# Designing a minibinder against a bacterial zinc-ribbon domain-containing protein

Target sequence: MEITETRITLMEKANSRLRAYTSVTFDNSFVVKDLRVIEGRNGLFVAMPSRKVEKPCPKCRAKNSLRAKFCNQCGQQLEPVVPSGEGTNSGDEHRDLAHPITTEFRNYLQKMILEAYEKEKANPTPRVKPSEK

Starting binder: GKMRILRLLDRIVRLAERAVEDNGYISLYNMDEALWNLDDAAKAIGDKEYMELAEKLYMLYLSYDKKKEQNKKTAEKFLKEVRKVVAEFRKALQ

Predicted complex (target, then binder):
Amino acid sequence: MEITETRITLMEKANSRLRAYTSVTFDNSFVVKDLRVIEGRNGLFVAMPSRKVEKPCPKCRAKNSLRAKFCNQCGQQLEPVVPSGEGTNSGDEHRDLAHPITTEFRNYLQKMILEAYEKEKANPTPRVKPSEK
Amino acid sequence: GKMRILRLLDRIVRLAERAVEDNGYISLYNMDEALWNLDDAAKAIGDKEYMELAEKLYMLYLSYDKKKEQNKKTAEKFLKEVRKVVAEFRKALQ
């Protein structure tokens, strides 16, 4: 399985560690969207597409954030799983929607995306094809 | 404060436990976010020991992230090492 196309959308926000959204096409046949290029302590890394974990209301079954004090649908008082008031980056749980299952493929995926990111930064073009060989 | 550190330590242990369950896979986003916030919380208190322990946890993670083999066995070793540093950190917080 190889990457046949990578698309990079550079992010302009100054206050964020998010550097880009990406999409990756495998074997000209399957696309994964919403991978992110993020600035970590030791350089850039690629985060998998994910969603925030939610919980159902015990009364009406509507899904609510883990921080919610009241159900968004029916108003039932909830016990927050994550303490409110700790800021936007404190403890929200995410679930990766897709990820590599081998270290070798994880490293390949990250290398290809980060190379495409650097090329897009240096010379903004519509598309980069990292795995044509 | 100290309670923020304690919650972040719990989260880091749970992420390492999940790596064992997931055959060595760690969500880079979740672990980076937890370690970034732990470093920030230690610096906000300004305690040298807390900052050194936060750095030690980060170095353990960095070492795991660079391993050639990330599987259940290497994750179990990583978890054991994480638990050791977290226990030291919790003692320092007392």
């Amino acid at each position: 399985m190889e990457i046949t196309e990578t698309r990079i959308t550079l992010m302009e926000k100054a206050n964020s560690r998010l550097r880009a959204y990406t999409s990756v096409t495998f074997d000209n046949s399957f696309v994964v969207k919403d991978l992110r290029v993020i600035e970590g302590r030791n350089g850039l890394f690629v985060a998998m597409p994910s969603r925030k974990v939610e919980k159902p209301c015990p009364k009406c079954r509507a899904k609510n954030s883990l921080r919610a004090k009241f159900c968004n649908q029916c108003g039932q008082q909830l016990e927050p799983v994550v303490p409110s008031g700790e800021g936007t980056n404190s403890g929200d749980e995410h679930r990766d929607l897709a990820h590599p299952i081998t270290t070798e493929f994880r490293n390949y995926l990250q290398k290809m995306i980060l190379e495409a990111y650097e090329k897009e930064k240096a010379n903004p073009t519509p598309r980069v094809k990292p795995s044509e060989k | 404060g100290k309670m923020r550190i304690l919650r972040l330590l719990d989260r880091i242990v749970r992420l390492a436990e999940r790596a064992v369950e997931d055959n060595g896979y760690i969500s880079l986003y979740n672990m980076d976010e937890a370690l970034w916030n732990l470093d920030d919380a230690a610096k906000a208190i300004g305690d040298k020991e807390y900052m050194e322990l936060a750095e030690k946890l980060y170095m353990l993670y960095l070492s795991y992230d660079k391993k050639k083999e990330q599987n259940k066995k290497t994750a179990e070793k990583f978890l054991k090492e994480v638990r050791k540093v977290v226990a030291e950190f919790r003692k320092a917080l007392q």

All structures and outcomes here come from computation, not from laboratory measurement.

## R18M/Y25D

Binder Arg18 forms a salt bridge with target Glu93, while binder Tyr25 hydrogen-bonds to target Asp96 and rests against His99. Would you agree that R18M/Y25D makes a better binder? The prediction disagrees: binding is far worse. The variant cannot be placed reliably on the target, so no contacts explain the loss, though an aspartate near target Asp96 could be repelled.

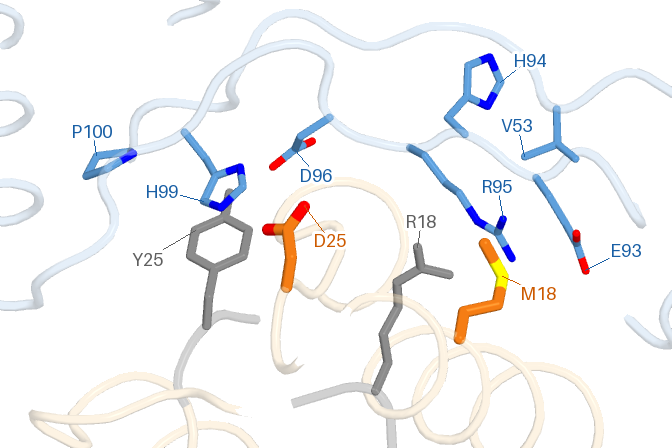
R18M/Y25D, with old side chains gray, new ones orange and target residues blue, including Glu93, Arg95, Asp96 and His99. In every panel, a dashed line is a polar contact in that particular model; only those that persist from model to model count as bonds in the text.

## L28Q/E33N

Binder Leu28 lies against target Phe45, and binder Glu33 grazes target Arg17 and Asn89. How would binding shift with L28Q/E33N? It is predicted to strengthen, and this becomes the working design. The glutamine keeps the Phe45 contact, and the asparagine hydrogen-bonds to the Asn89 backbone. That bond may help, but either substitution could be responsible.

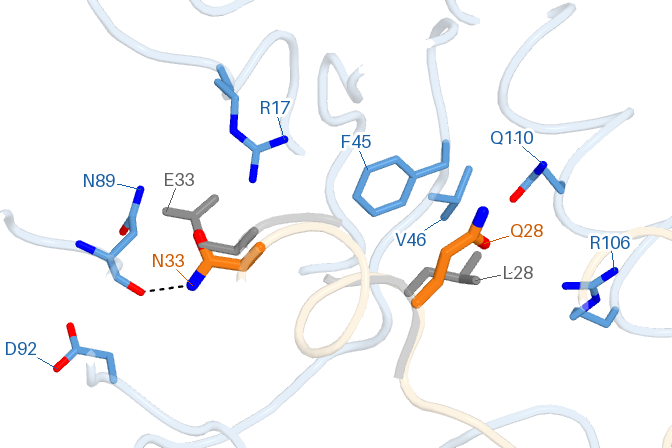
L28Q/E33N beside target Arg17, Phe45 and Asn89.

## Y29T/K68H

Binder Tyr29 nestles among target Ile38, Ala47 and His94, while binder Lys68 brushes target Thr103. Is Y29T/K68H neutral? No, it is predicted to be detrimental. The histidine stays peripheral, and the threonine only skims its neighbours, probably being too short to fill the ring's space.

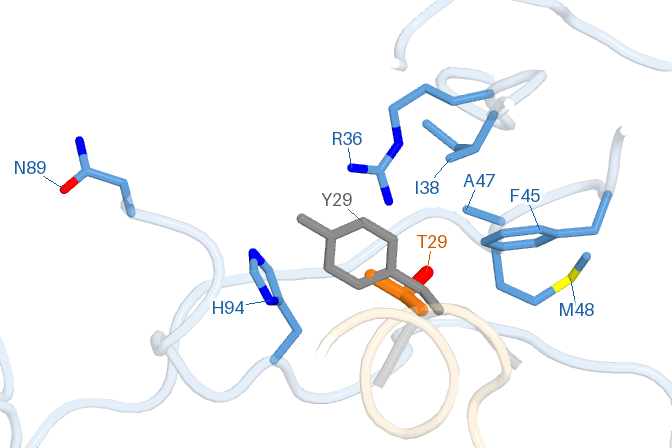
Y29T among target Ile38, Ala47 and His94.

## R4Y/L15V

In the binder's first helix, Arg4 touches target Glu86 and Leu15 has no lasting target contact. Suppose R4Y/L15V is claimed to bind better: do you agree? The prediction does, and both substitutions are carried forward. Neither new residue holds a steady contact. Binder Arg11 gains a hydrogen bond to the backbone of target Gly91, but other interactions disappear, so the contacts leave the gain unexplained.

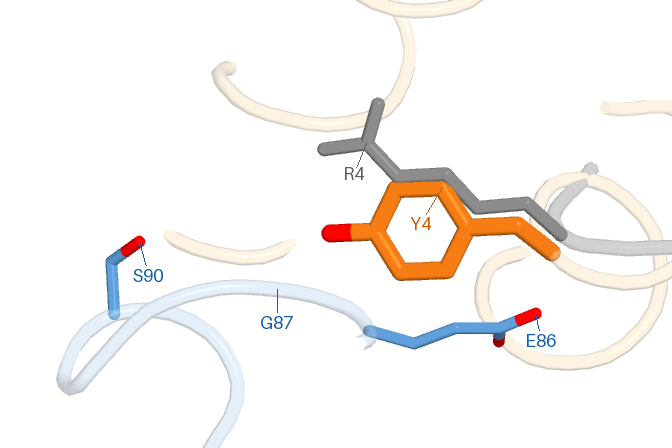
R4Y with target Glu86, Gly87 and Ser90.

## Y25L/N30L

Binder Tyr25 hydrogen-bonds to target Asp96, and binder Asn30 to the backbone of target His94. What would Y25L/N30L do to binding? It is predicted to weaken greatly. Binder Leu25 meets target Ile101 and Arg106 instead, Leu30 loses steady contact, and the binder's backbone bonds to target Thr103 and Arg106 vanish. Leucine side chains cannot hydrogen-bond, which may let the binder slip out of position.

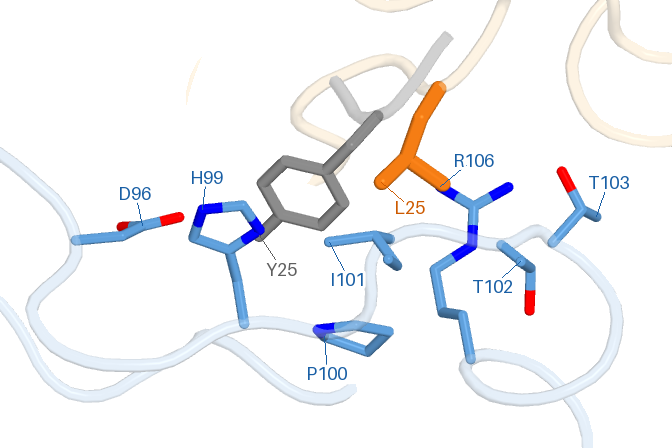
Y25L with target Asp96, His99, Ile101 and Arg106.

## N30Y/E55Q

Binder Asn30 bonds to the backbone of target His94, and Glu55, in the binder's third helix, pairs with target Arg41. Does N30Y/E55Q leave binding unchanged? No, modelled binding suffers. The tyrosine still touches His94 but hydrogen-bonds to target Ser50 instead, and the glutamine reduces a salt bridge to a hydrogen bond. Either trade could be costly.

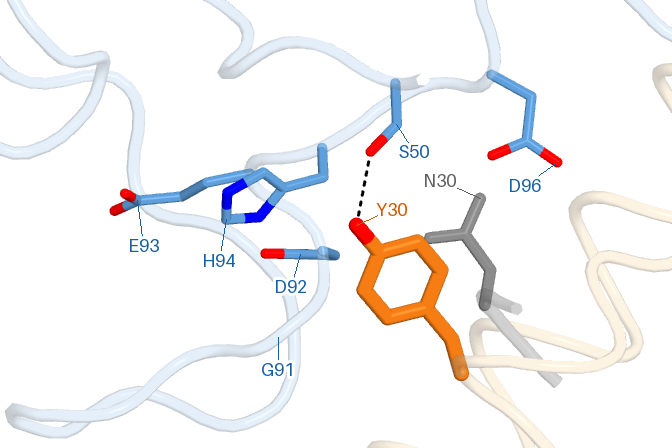
N30Y beside target Ser50 and His94.

## R7Y/N33E

Binder Arg7 touches target Pro83 and pairs with Glu86, while binder Asn33 now bonds to the backbone of target Ser90. Is it fair to call R7Y/N33E a better binder? By prediction it is, and it becomes the working design. The tyrosine lies along target Val81, Val82 and Pro83 and hydrogen-bonds to Glu93. The restored glutamate forms a salt bridge with target Arg17. Both covering a nonpolar patch and pairing charges plausibly help.

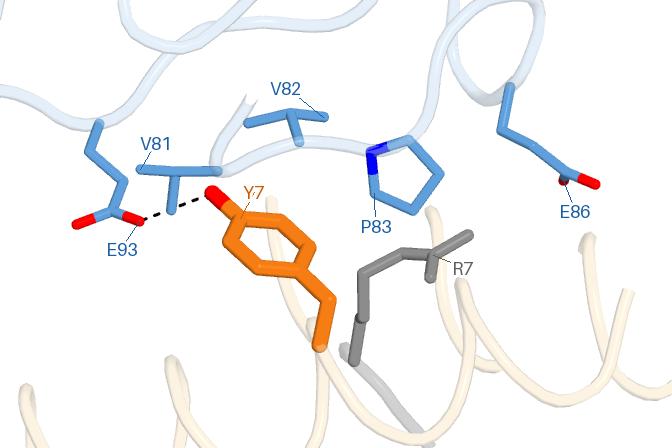
R7Y with target Val81, Val82, Pro83, Glu86 and Glu93.

## S27N/W36Y

Binder Ser27 just reaches target Asp96, while binder Trp36 spans target Arg17, Gly40 and Arg41. Which way would S27N/W36Y move binding? It is expected to weaken. The asparagine adds hydrogen bonds to target Asp96 and the His94 backbone, but the tyrosine retains only Arg17. Losing tryptophan's broad surface may outweigh the new bonds.

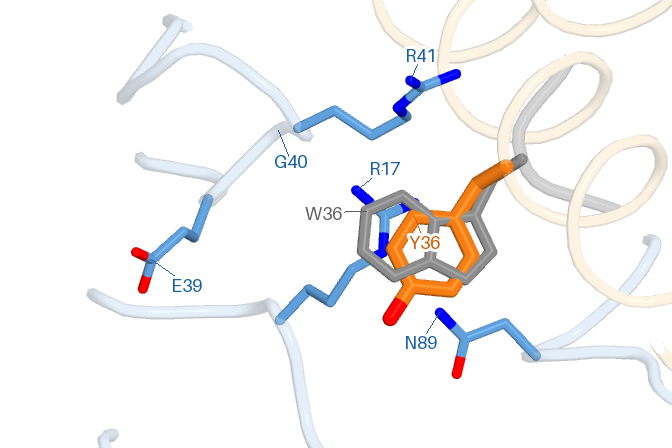
W36Y with target Arg17, Gly40 and Arg41.

## R14N/Y25T

Binder Arg14 forms a salt bridge with target Glu93, and binder Tyr25 engages target Asp96 and His99. Is R14N/Y25T a neutral change? No, the computed loss is large. The asparagine makes no stable contact, and the threonine keeps His99 but bonds to the backbone of target Pro100 in place of Asp96. The shorter side chains probably cannot reach their acidic partners.

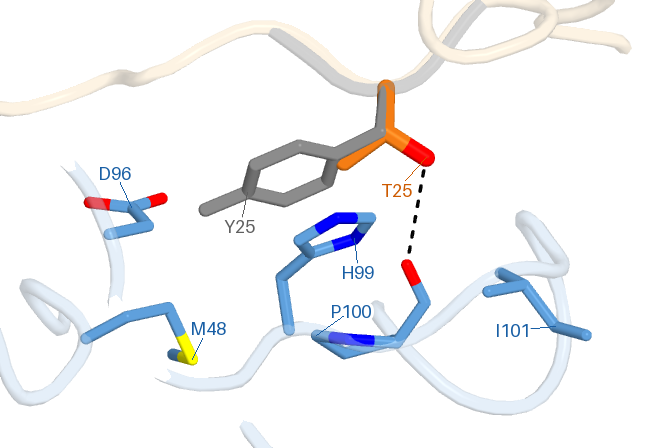
Y25T with target Asp96, His99 and Pro100.

## R18Y/E55R

Binder Arg18 sits near the like charge of target Arg95, and binder Glu55 pairs with target Arg41. Would you accept that R18Y/E55R improves on the working design? The prediction says it binds worse. The tyrosine hardly meets Arg95, and the new arginine finds no steady partner. Losing the Arg41 salt bridge, as in N30Y/E55Q, is a plausible cause.

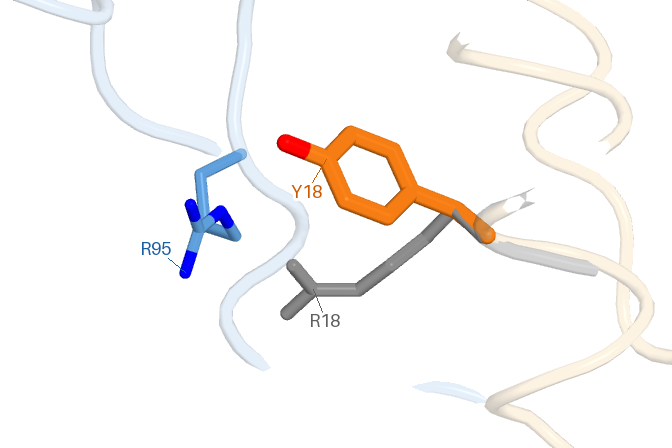
R18Y near target Arg95.

## Q28P/L62K

Binder Gln28 leans on target Phe45, and binder Leu62 on target Asn42. How would binding respond to Q28P/L62K? It is predicted to stay about level, so the working design stands. The proline keeps the Phe45 contact and is probably tolerated because it sits at the start of a helix. The lysine loses Asn42, which hydrogen-bonds to binder Tyr58 instead.

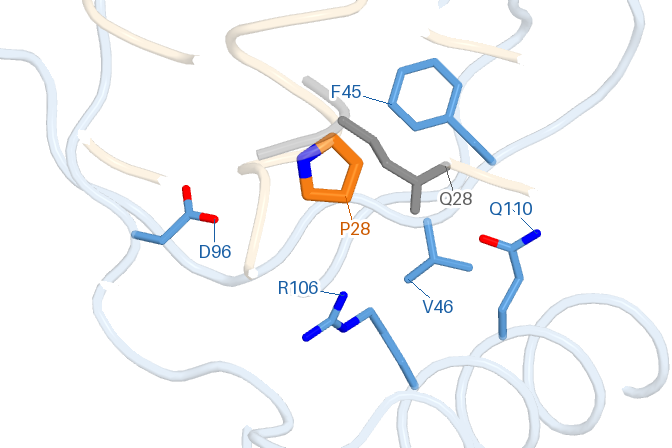
Q28P with target Phe45 and Val46.

## R18K/K68R

Binder Arg18 lies close to target Arg95, and Lys68, in a binder loop, lightly touches target Thr103. Is R18K/K68R neutral? Yes, as modelled, and it is not kept. The new lysine has no lasting contact and the new arginine only brushes Thr103, suggesting that these charge-preserving swaps disturb little.

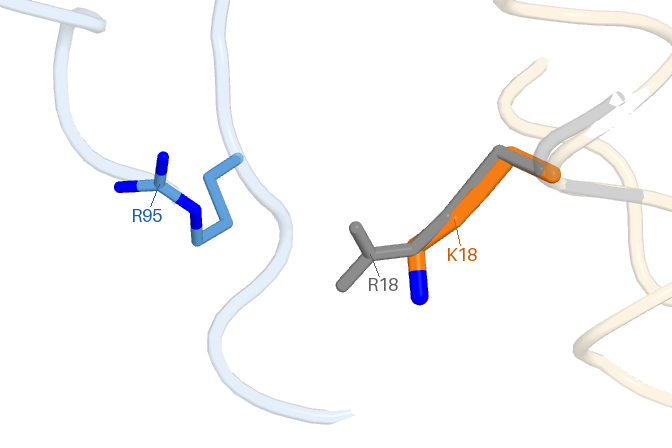
R18K with target Arg95.

## N30H/D65E

Binder Asn30 bonds to the backbone of target His94, while binder Asp65 holds target Arg106 through both backbone and side chain. Does the claim that N30H/D65E binds better hold up? No, predicted binding is worse. The glutamate preserves the Arg106 interactions, but the histidine touches His94 without the hydrogen bond, and binder Tyr7 loses target Pro83 and Glu93. Those losses may explain the decline.

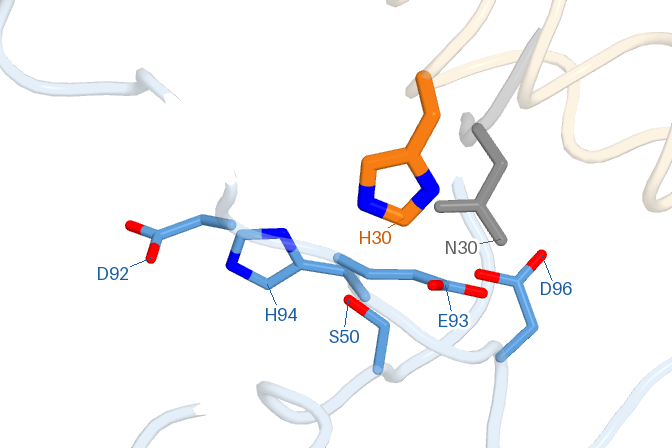
N30H with target Glu93, His94 and Asp96.

## L62I/E76K

Binder Leu62 touches target Asn42, while Glu76, in the binder's fourth helix, has no steady target contact. Where would L62I/E76K take binding? It is expected to remain much the same, and the working design stays. The isoleucine only grazes Asn42 and the lysine makes no contact, so neither position seems to contribute much.

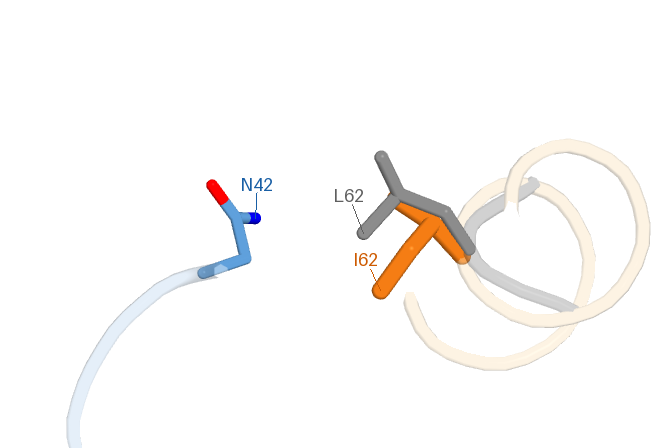
L62I near target Asn42.

## Y7F/R14E

Binder Tyr7 and Arg14 both engage target Glu93, through a hydrogen bond and a salt bridge respectively. Is binding indifferent to Y7F/R14E? No, it is predicted to drop. The phenylalanine still covers target Val82 and Pro83 but lacks the bonding hydroxyl, and the glutamate puts negative charge beside Glu93, probably turning attraction into repulsion.

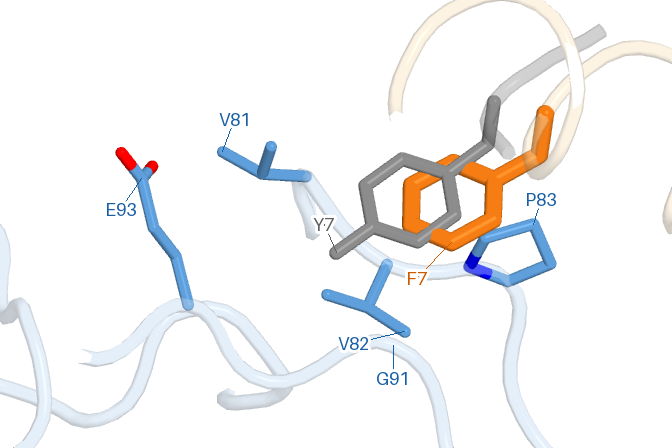
Y7F with target Val81, Val82, Pro83 and Glu93.

## Y4Q/L62F

Binder Tyr4 now rests on target Glu86 and Gly87, and binder Leu62 on target Asn42. How would Y4Q/L62F alter binding? Hardly at all by prediction, so it is not adopted. The glutamine skims target Pro83 and Ser90, and the phenylalanine keeps Asn42. Binder Tyr7 and Glu33 lose their bonds to target Glu93 and Arg17, perhaps offset by a hydrogen bond from binder Tyr58 to target Asn42.

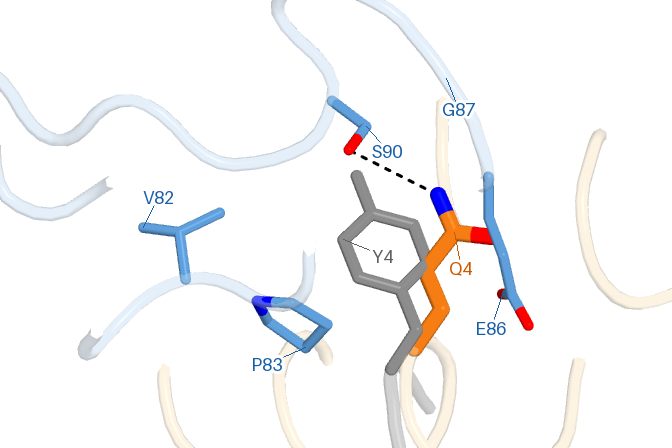
Y4Q with target Pro83, Glu86, Gly87 and Ser90.

## R18W/Y58V

Binder Arg18 neighbours target Arg95, and binder Tyr58 lies against target Arg41. Do you agree that R18W/Y58V binds better? The computed answer is that it binds worse. The tryptophan settles against Arg95, which gains salt bridges to binder Glu21 and Asp22. However, the valine misses Arg41 and binder Tyr29 loses target Ile38, and this lost packing may count for more.

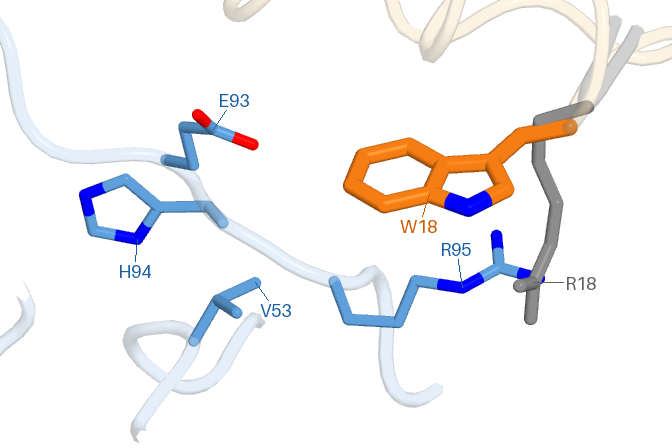
R18W beside target His94 and Arg95.

## M3Q/E69N

Binder Met3 and Glu69 make only glancing contact with target Pro83 and Thr103, respectively. Is M3Q/E69N neutral for binding? Yes, the prediction is about equal, and it is not carried forward. The glutamine sits more firmly on Pro83 and the asparagine still grazes Thr103, suggesting tolerant positions at the rim.

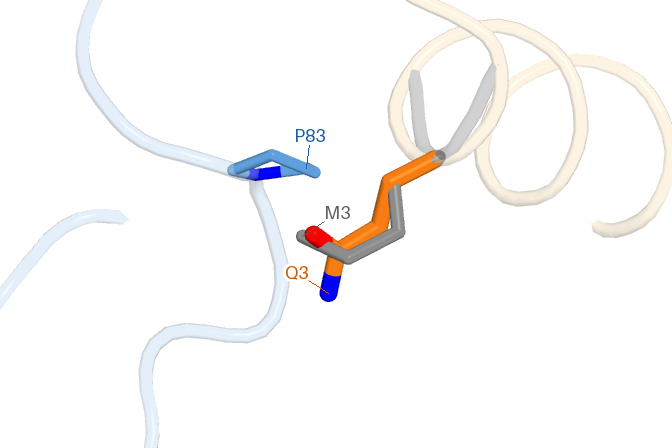
M3Q beside target Pro83.

## What this target wants from a binder

The best design carries R4Y/R7Y/L15V/L28Q, with position 33 back at glutamate, and is predicted to bind far better than the start.

Final binder: GKMYILYLLDRIVRVAERAVEDNGYISQYNMDEALWNLDDAAKAIGDKEYMELAEKLYMLYLSYDKKKEQNKKTAEKFLKEVRKVVAEFRKALQ

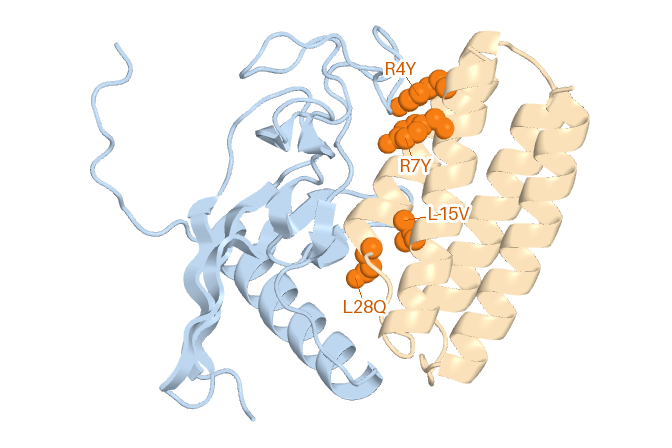
The final complex, with the target pale blue, the binder pale orange and side chains that differ from the start as orange spheres.

The predictions favor large aromatic side chains at the main contact points: binder Tyr29 against target Ile38, Ala47 and His94, binder Trp36 and Tyr58 around target Arg41, and binder Tyr7 along target Val81 to Pro83. Binder Tyr25 offers a ring to target His99 and a hydrogen bond to Asp96, and every variant replacing it fares far worse.

They also favor matched polar partners: binder Asn30 for the backbone of target His94, binder Arg14 for target Glu93, and acidic side chains facing the target's arginines. Binder Asp32 and Glu33 meet target Arg17, binder Glu55 meets target Arg41, and binder Asp65 meets target Arg106.

Binder positions 3, 28, 62, 69 and 76 appear tolerant of the residues tried. The predictions argue against shrinking the main aromatic residues, replacing binder Asn30, or neutralizing or reversing the charges at binder positions 14 and 55. Because substitutions always come in pairs here, each position's individual role remains an inference.